Student: Which surface does the binder cover? The target is a DNA-binding transcriptional regulator from Nocardiaceae, with an XRE-family helix-turn-helix domain, and the binder is an 84-residue minibinder.

Target: MHTTVRTHTLARMSKAPEIKIHHRMRIAREEAGFEQGQLAELVGVSRNTISAAEKGRTAPRRILINAWAVACDVPVDWLITGETQT

Starting binder: SEAERIRRTIRRYRAILEELEGLFPEYRGLRLAAGVFEVYAAHLEENGVDDPEIVRQFDRAAEALKRAIRRVLRDERTGKPPSR

Here is the predicted structure of the unmutated complex.
């Protein structure tokens, strides 16, 4: 009884990690084939700016999100929300 | 002024990119650098030039575009395949 309730409760509490914008920013860069320094140069920011955004340490301004999406050749809406239009 | 300098830079690179847009399918680096430049150019035209961080980012994006243009023109002159 106790083990069954705890197992069911734990299973309901477990979840896959939410994929957030900073995860998609890293995915976009890696799929585009850029190292962080290469993307930084293309976007016109420091490598530390790229690193901080990818770690979720900073909330990227919309201008950075727009430049990132174009630089990595991904839809900006996918970068922001994770959804694609079909 | 800073605004006039930026407007001249935008005008100059847009004219060059218009001449080179037929090469975008073959030159990914040029296409991407041009796109980033346009993100900043559009922002500065819409919002003005009062944010020095964005102006620095624009200037760096313009330098990256300049390098991409030089590579394309060199490769076109020599007939070498596009590099990425």
């Amino acid at each position: 009884m106790h083990t069954t309730v705890r197992t069911h409760t734990l299973a309901r509490m477990s979840k896959a990690p939410e994929i957030k914008i900073h995860h998609r920013m890293r995915i976009a860069r890696e799929e585009a084939g850029f190292e962080q320094g290469q993307l930084a140069e293309l976007v016109g920011v420091s490598r530390n700016t790229i690193s901080a955004a990818e770690k979720g340490r900073t909330a990227p301004r919309r201008i950075l999100i727009n430049a990132w999406a174009v630089a990595c050749d991904v839809p900006v809406d996918w970068l922001i929300t994770g959804e694609t239009q079909t | 002024s800073e605004a006039e300098r930026i407007r001249r830079t935008i005008r100059r690179y847009r004219a060059i990119l218009e001449e080179l847009e037929g090469l975008f399918p073959e030159y990914r680096g040029l296409r991407l650098a041009a796109g980033v430049f346009e993100v900043y150019a559009a922002h500065l035209e819409e919002n003005g030039v009062d944010d020095p961080e964005i102006v620095r980012q624009f200037d760096r994006a313009a330098e990256a575009l300049k390098r991409a243009i030089r590579r394309v023109l060199r490769d076109e002159r020599t007939g070498k395949p596009p590099s990425r």

Tutor: It covers a largely nonpolar patch formed by the target's F34, L42 to V45, I63, A67, V70 and A71, with the charged E41, R61 and D73 around it. The binder meets this patch mainly with its second and third helices. All structures and effects on binding here are a model's informed guesses, with nothing measured. Each design is compared with the reference, the best one so far.

Student: What does A33K do? The binder's A33, in helix 2, only grazes the target's L42.

Tutor: Predicted binding is sharply reduced. The lysine lies against L42 and the binder's I54 reaches the target's I63, but the binder's R28 and L32 lose their contacts with the target's A32 and F34, respectively. A long, charged side chain probably fits poorly here and shifts the helix.

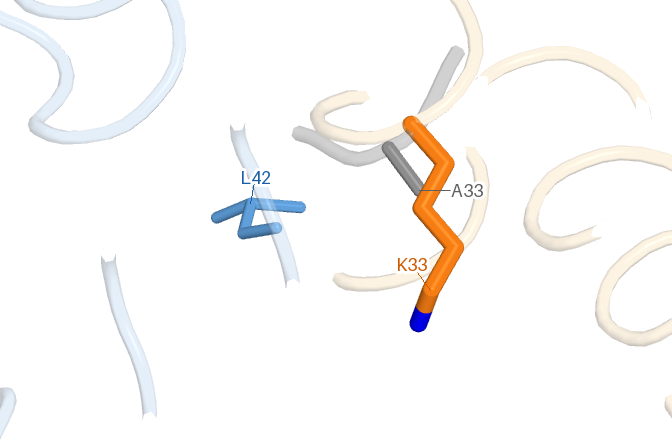
A33K beside the target's L42, with the old side chain gray, the new one orange and target residues blue. Dashes in these pictures mark polar contacts in a single prediction; some don't hold up in repeat predictions, and the text doesn't count them.

Student: And A61S? This binder alanine, in helix 3, lightly brushes the target's L42 and G44.

Tutor: Predicted binding is essentially unchanged. The serine makes no lasting target contact, and the binder's Q57 comes away from G44. Those touches seem to matter little, and the starting design remains the reference.

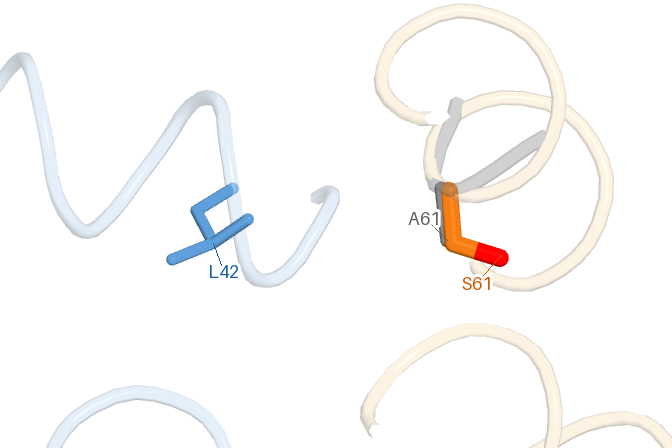
A61S with the target's L42.

Student: The binder's L32, in helix 2, rests on the target's F34, A71 and D73. How does L32N fare?

Tutor: It is disfavored by the calculation. Asparagine stays against A71 and hydrogen-bonds to its backbone, but leaves F34 and D73. The new bond apparently cannot replace leucine's nonpolar fit beside the aromatic ring.

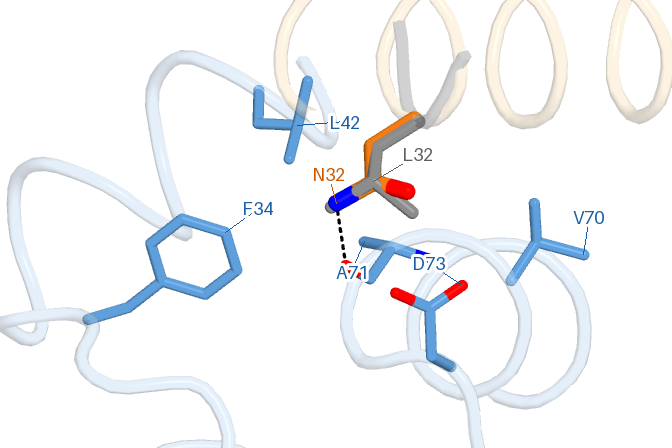
L32N among the target's F34, L42, V70, A71 and D73.

Student: What about Q57T, where the helix 3 glutamine lies over the target's G44 and V45?

Tutor: The calculation finds no real difference. The shorter threonine keeps G44 and gives up V45, which suggests that glutamine gains little from reaching that far.

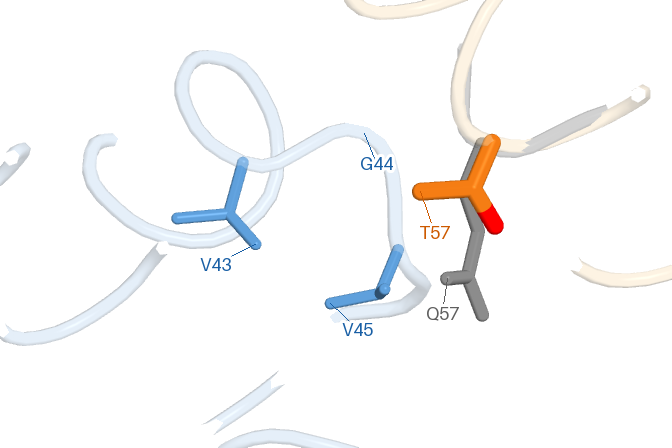
Q57T near the target's V43, G44 and V45.

Student: The binder's R31, in helix 2, forms a salt bridge with the target's D73. What happens with R31M?

Tutor: That is a predicted loss. Methionine has no charge to pair with D73 and finds no stable partner. The binder's R28 also loses its bond to the target's A32, and the binder's L32 leaves F34 and D73. A positive charge may help settle this end of the helix.

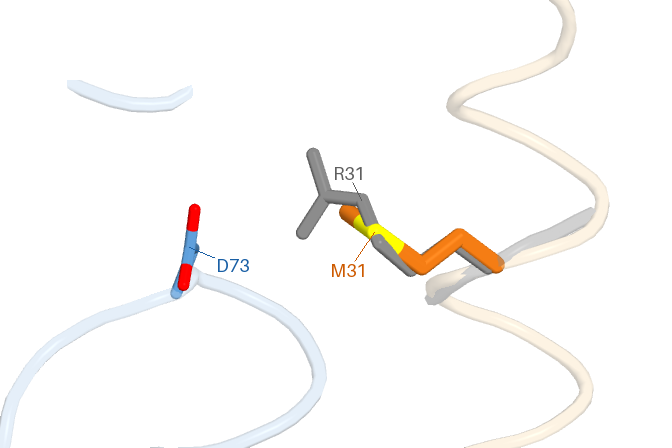
R31M with the target's D73.

Student: What if A33W puts a tryptophan where the binder's alanine just meets the target's L42?

Tutor: Predicted affinity is far lower. The model cannot place this binder with confidence, so there are no new contacts to trust. Taken with the lysine, it suggests too little room for a large side chain, charged or not.

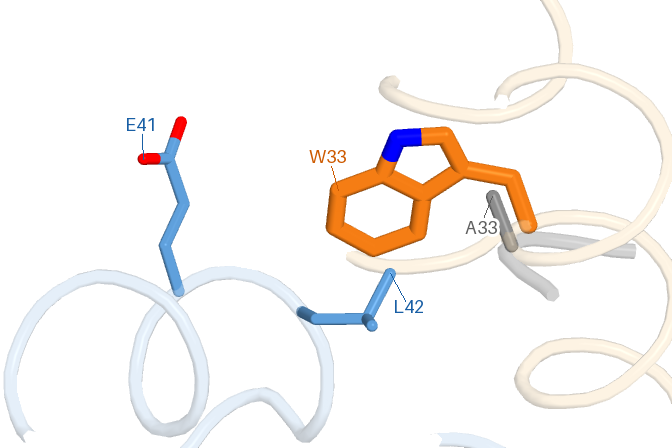
A33W near the target's E41 and L42.

Student: The binder's Y40, in helix 2, hydrogen-bonds to the backbone of the target's V43 and leans on I63 and A67. How about Y40H?

Tutor: Predicted binding is reduced. Histidine keeps the hydrogen bond but loses I63 and A67, and the binder's L32 slips off the target's F34. The binder's I54 picks up I63, yet tyrosine's larger ring probably supplies packing that is hard to replace.

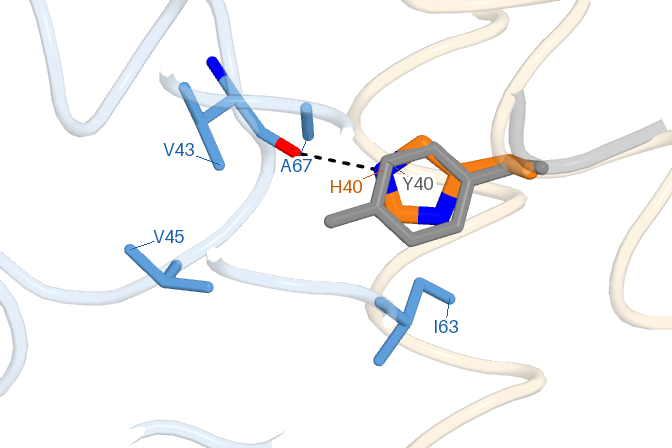
Y40H with the target's V43, V45, I63 and A67.

Student: What comes of V39R? This helix 2 valine sits against the target's N66, A67 and V70.

Tutor: The calculation strongly disfavors it. Arginine retains only V70. A charged group is costly to shield from water, and these target residues offer no acid to pair with it, which may explain the result.

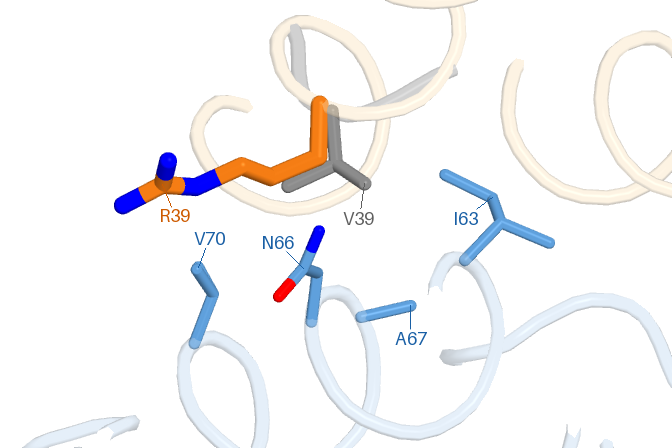
V39R with the target's I63, N66, A67 and V70.

Student: The binder's G29, in helix 2, has no consistent contact with the target. What does G29R do?

Tutor: Predicted binding is improved, and this design becomes the reference. The arginine lies against the target's F34, while the binder's R60 now touches the target's V45 and hydrogen-bonds to its backbone. The likely benefit is a side chain covering a ring that glycine cannot reach. Replacing flexible glycine may also steady the helix.

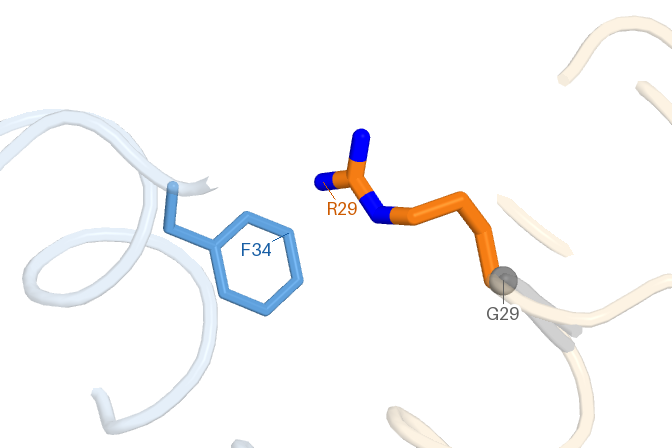
G29R beside the target's F34.

Student: With G29R in place, what about R28V? The binder's R28, in helix 2, hydrogen-bonds to the backbone of the target's A32.

Tutor: Predicted affinity is lower. Valine's side chain cannot make that bond and has no regular target contact. The binder's L32 also loses the target's F34, and the binder's R60 loses V45. The arginine seems to pin this edge of the interface, so it stays.

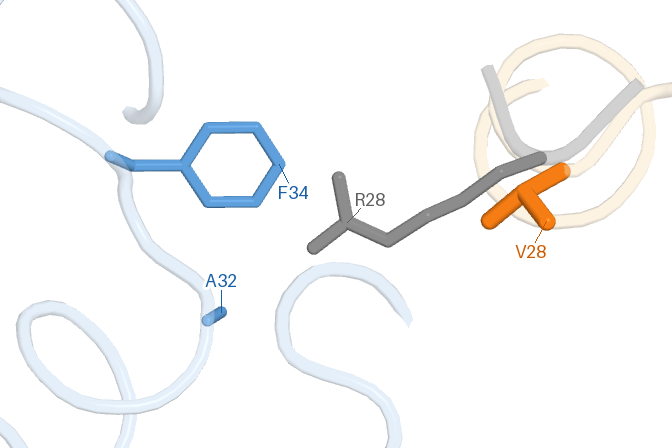
R28V with the target's A32 and F34.

Student: How does Q57M compare, given the binder glutamine's contacts with the target's G44 and V45?

Tutor: It brings a predicted gain, so the reference now carries G29R+Q57M. Methionine rests on V45 without G44, and the binder's A64 comes against the target's E41. A long, nonpolar side chain presumably suits the valine better than glutamine's polar tip or the short threonine.

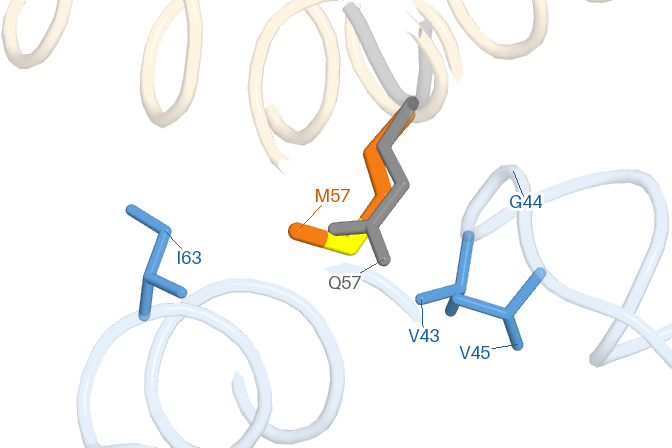
Q57M with the target's V43, G44, V45 and I63.

Student: In this reference the binder's R31 only skims the target's D73. What does R31K change?

Tutor: Predicted binding holds about level, and the swap is not kept. Lysine has no persistent target contact, and the binder's R60 loses its packing against the target's V45. Keeping the charge may be enough, though methionine was compared with a reference that still had the salt bridge.

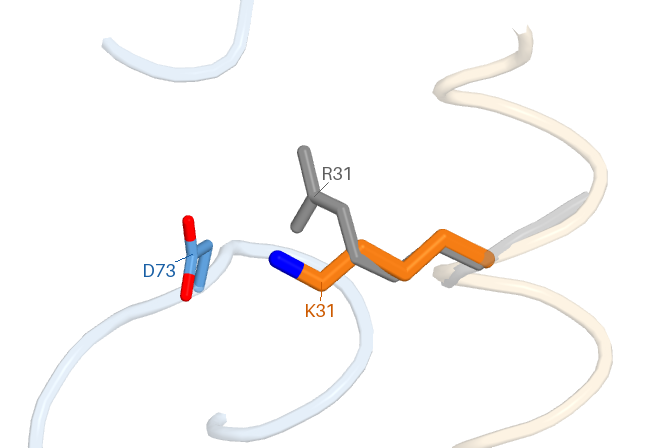
R31K with the target's D73.

Student: The binder's V36, in helix 2, nestles against the target's L42, V43 and A71. What about V36L?

Tutor: The result is a large predicted loss. Leucine keeps those contacts and adds A67 and V70, but the binder's L32 loses A71, and its V39 loses the target's N66 and A67. The extra bulk probably props the helix away from the surface, so one residue touches more at its neighbors' expense.

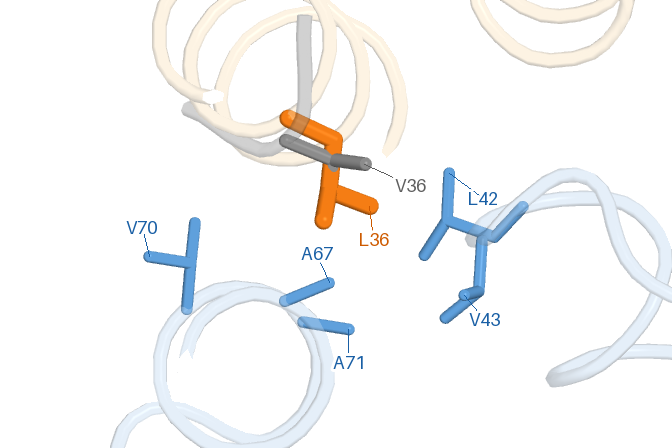
V36L among the target's L42, V43, A67, V70 and A71.

Student: And A33S, at the binder alanine that grazes the target's L42?

Tutor: The calculation rates it about the same. Serine touches L42 just as lightly. Alongside lysine and tryptophan, this points to size as the main limit, with a small hydroxyl tolerated.

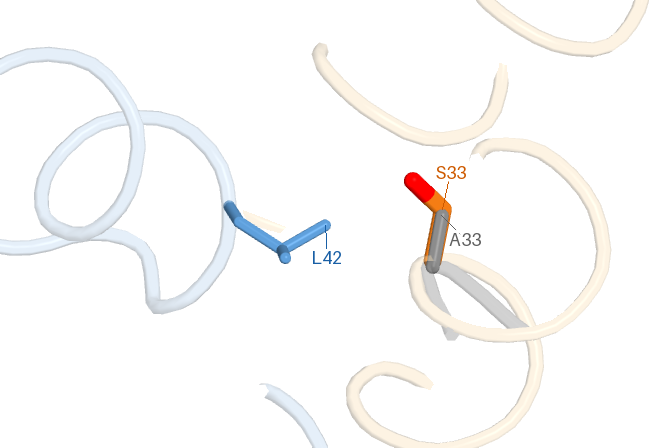
A33S beside the target's L42.

Student: The binder's R29 lies on the target's F34. How does R29L do?

Tutor: Predicted affinity stays much as it is, so the reference keeps arginine. Leucine also covers F34, although the binder's A64 loses the target's E41. The advantage over glycine therefore seems to need no charge, since both side chains can cover the ring and both favor a helix.

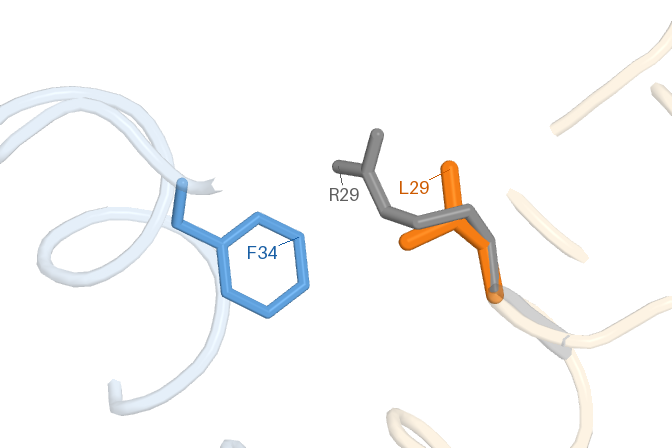
R29L beside the target's F34.

Student: What happens with V39M, where the binder's valine meets the target's N66, A67 and V70?

Tutor: There is neither a predicted gain nor a loss. Methionine keeps those partners and adds the target's I63, which the binder's M57 also reaches. Meanwhile the binder's V36 trades the target's L42 and V43 for V70, and the binder's R60 packs less against V45. These shifts may cancel out. Since methionine is long too, arginine's trouble here is more likely its charge than its length.

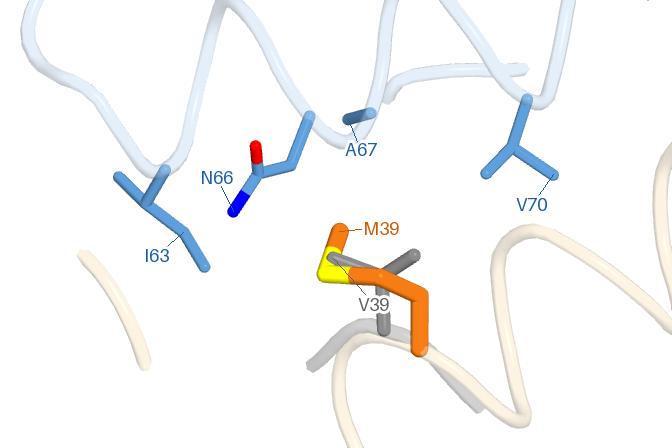
V39M with the target's I63, N66, A67 and V70.

Student: The binder's R60, in helix 3, lies along the target's G44 and V45 and hydrogen-bonds to the V45 backbone. What about R60Q?

Tutor: Predicted binding is effectively unchanged. Glutamine keeps only G44, so the hydrogen bond appears dispensable, perhaps because water serves that backbone about as well. This also argues against crediting that bond for the predicted gain from G29R.

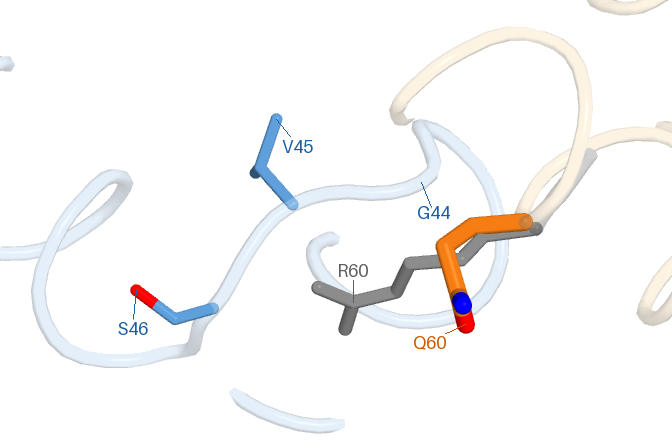
R60Q with the target's G44, V45 and S46.

Student: In the reference, the binder's L32 contacts the target's F34 and A71. How does L32F fare?

Tutor: Predicted affinity drops. Phenylalanine keeps both and adds D73, so the contacts alone do not explain the result. With asparagine also disfavored, the site may prefer leucine's shape as well as its nonpolar character.

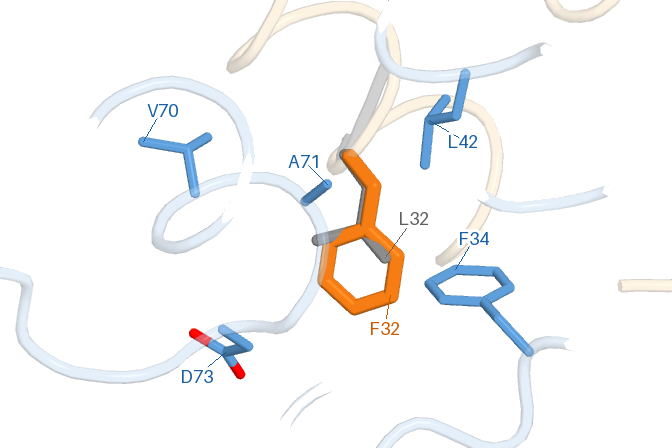
L32F among the target's F34, L42, V70, A71 and D73.

Student: Which design comes out best overall?

Tutor: The one carrying G29R+Q57M. Its predicted binding is far better than the starting design's, and the model is confident about its interface.

Final binder: SEAERIRRTIRRYRAILEELEGLFPEYRRLRLAAGVFEVYAAHLEENGVDDPEIVRMFDRAAEALKRAIRRVLRDERTGKPPSR

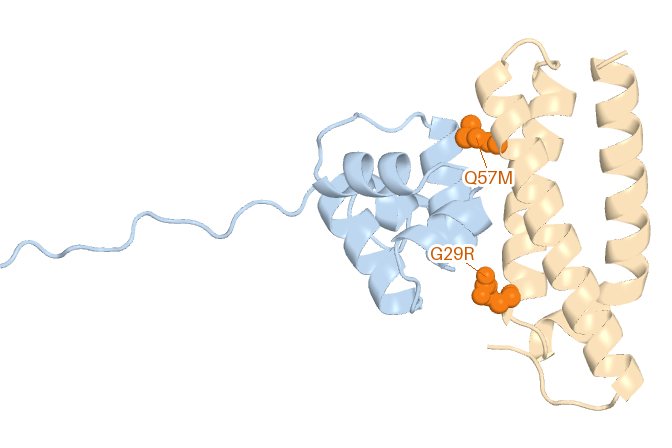
The whole final complex, with the target pale blue, the binder pale orange and the side chains changed by G29R+Q57M as orange spheres.

Student: So what does this target want from a binder?

Tutor: The predictions favor a closely fitted, mostly nonpolar face on binder helix 2. That means leucine at 32 against the target's F34 and A71, a compact valine at 36, and valine or methionine at 39. Tyrosine at 40 provides both packing and a backbone hydrogen bond. Position 33 does best small, as alanine or serine, and arginine or leucine at 29 covers the target's F34. On helix 3, methionine at 57 is favored against the target's V45, while 60 and 61 tolerate the swaps tried.

At the rim, the predictions favor the binder's R28 bonding to the target's A32 backbone, and probably a positive residue at 31. The final model also pairs the binder's D51 and E53 with the target's R61, and the binder's R67 with the target's E41, though no swap tests these bridges. The calculation argues most strongly against bulk at binder position 33, leucine at 36 and arginine at 39, and also against trading away the fit of the binder's L32 or Y40, even for a residue that offers a hydrogen bond or touches more of the target.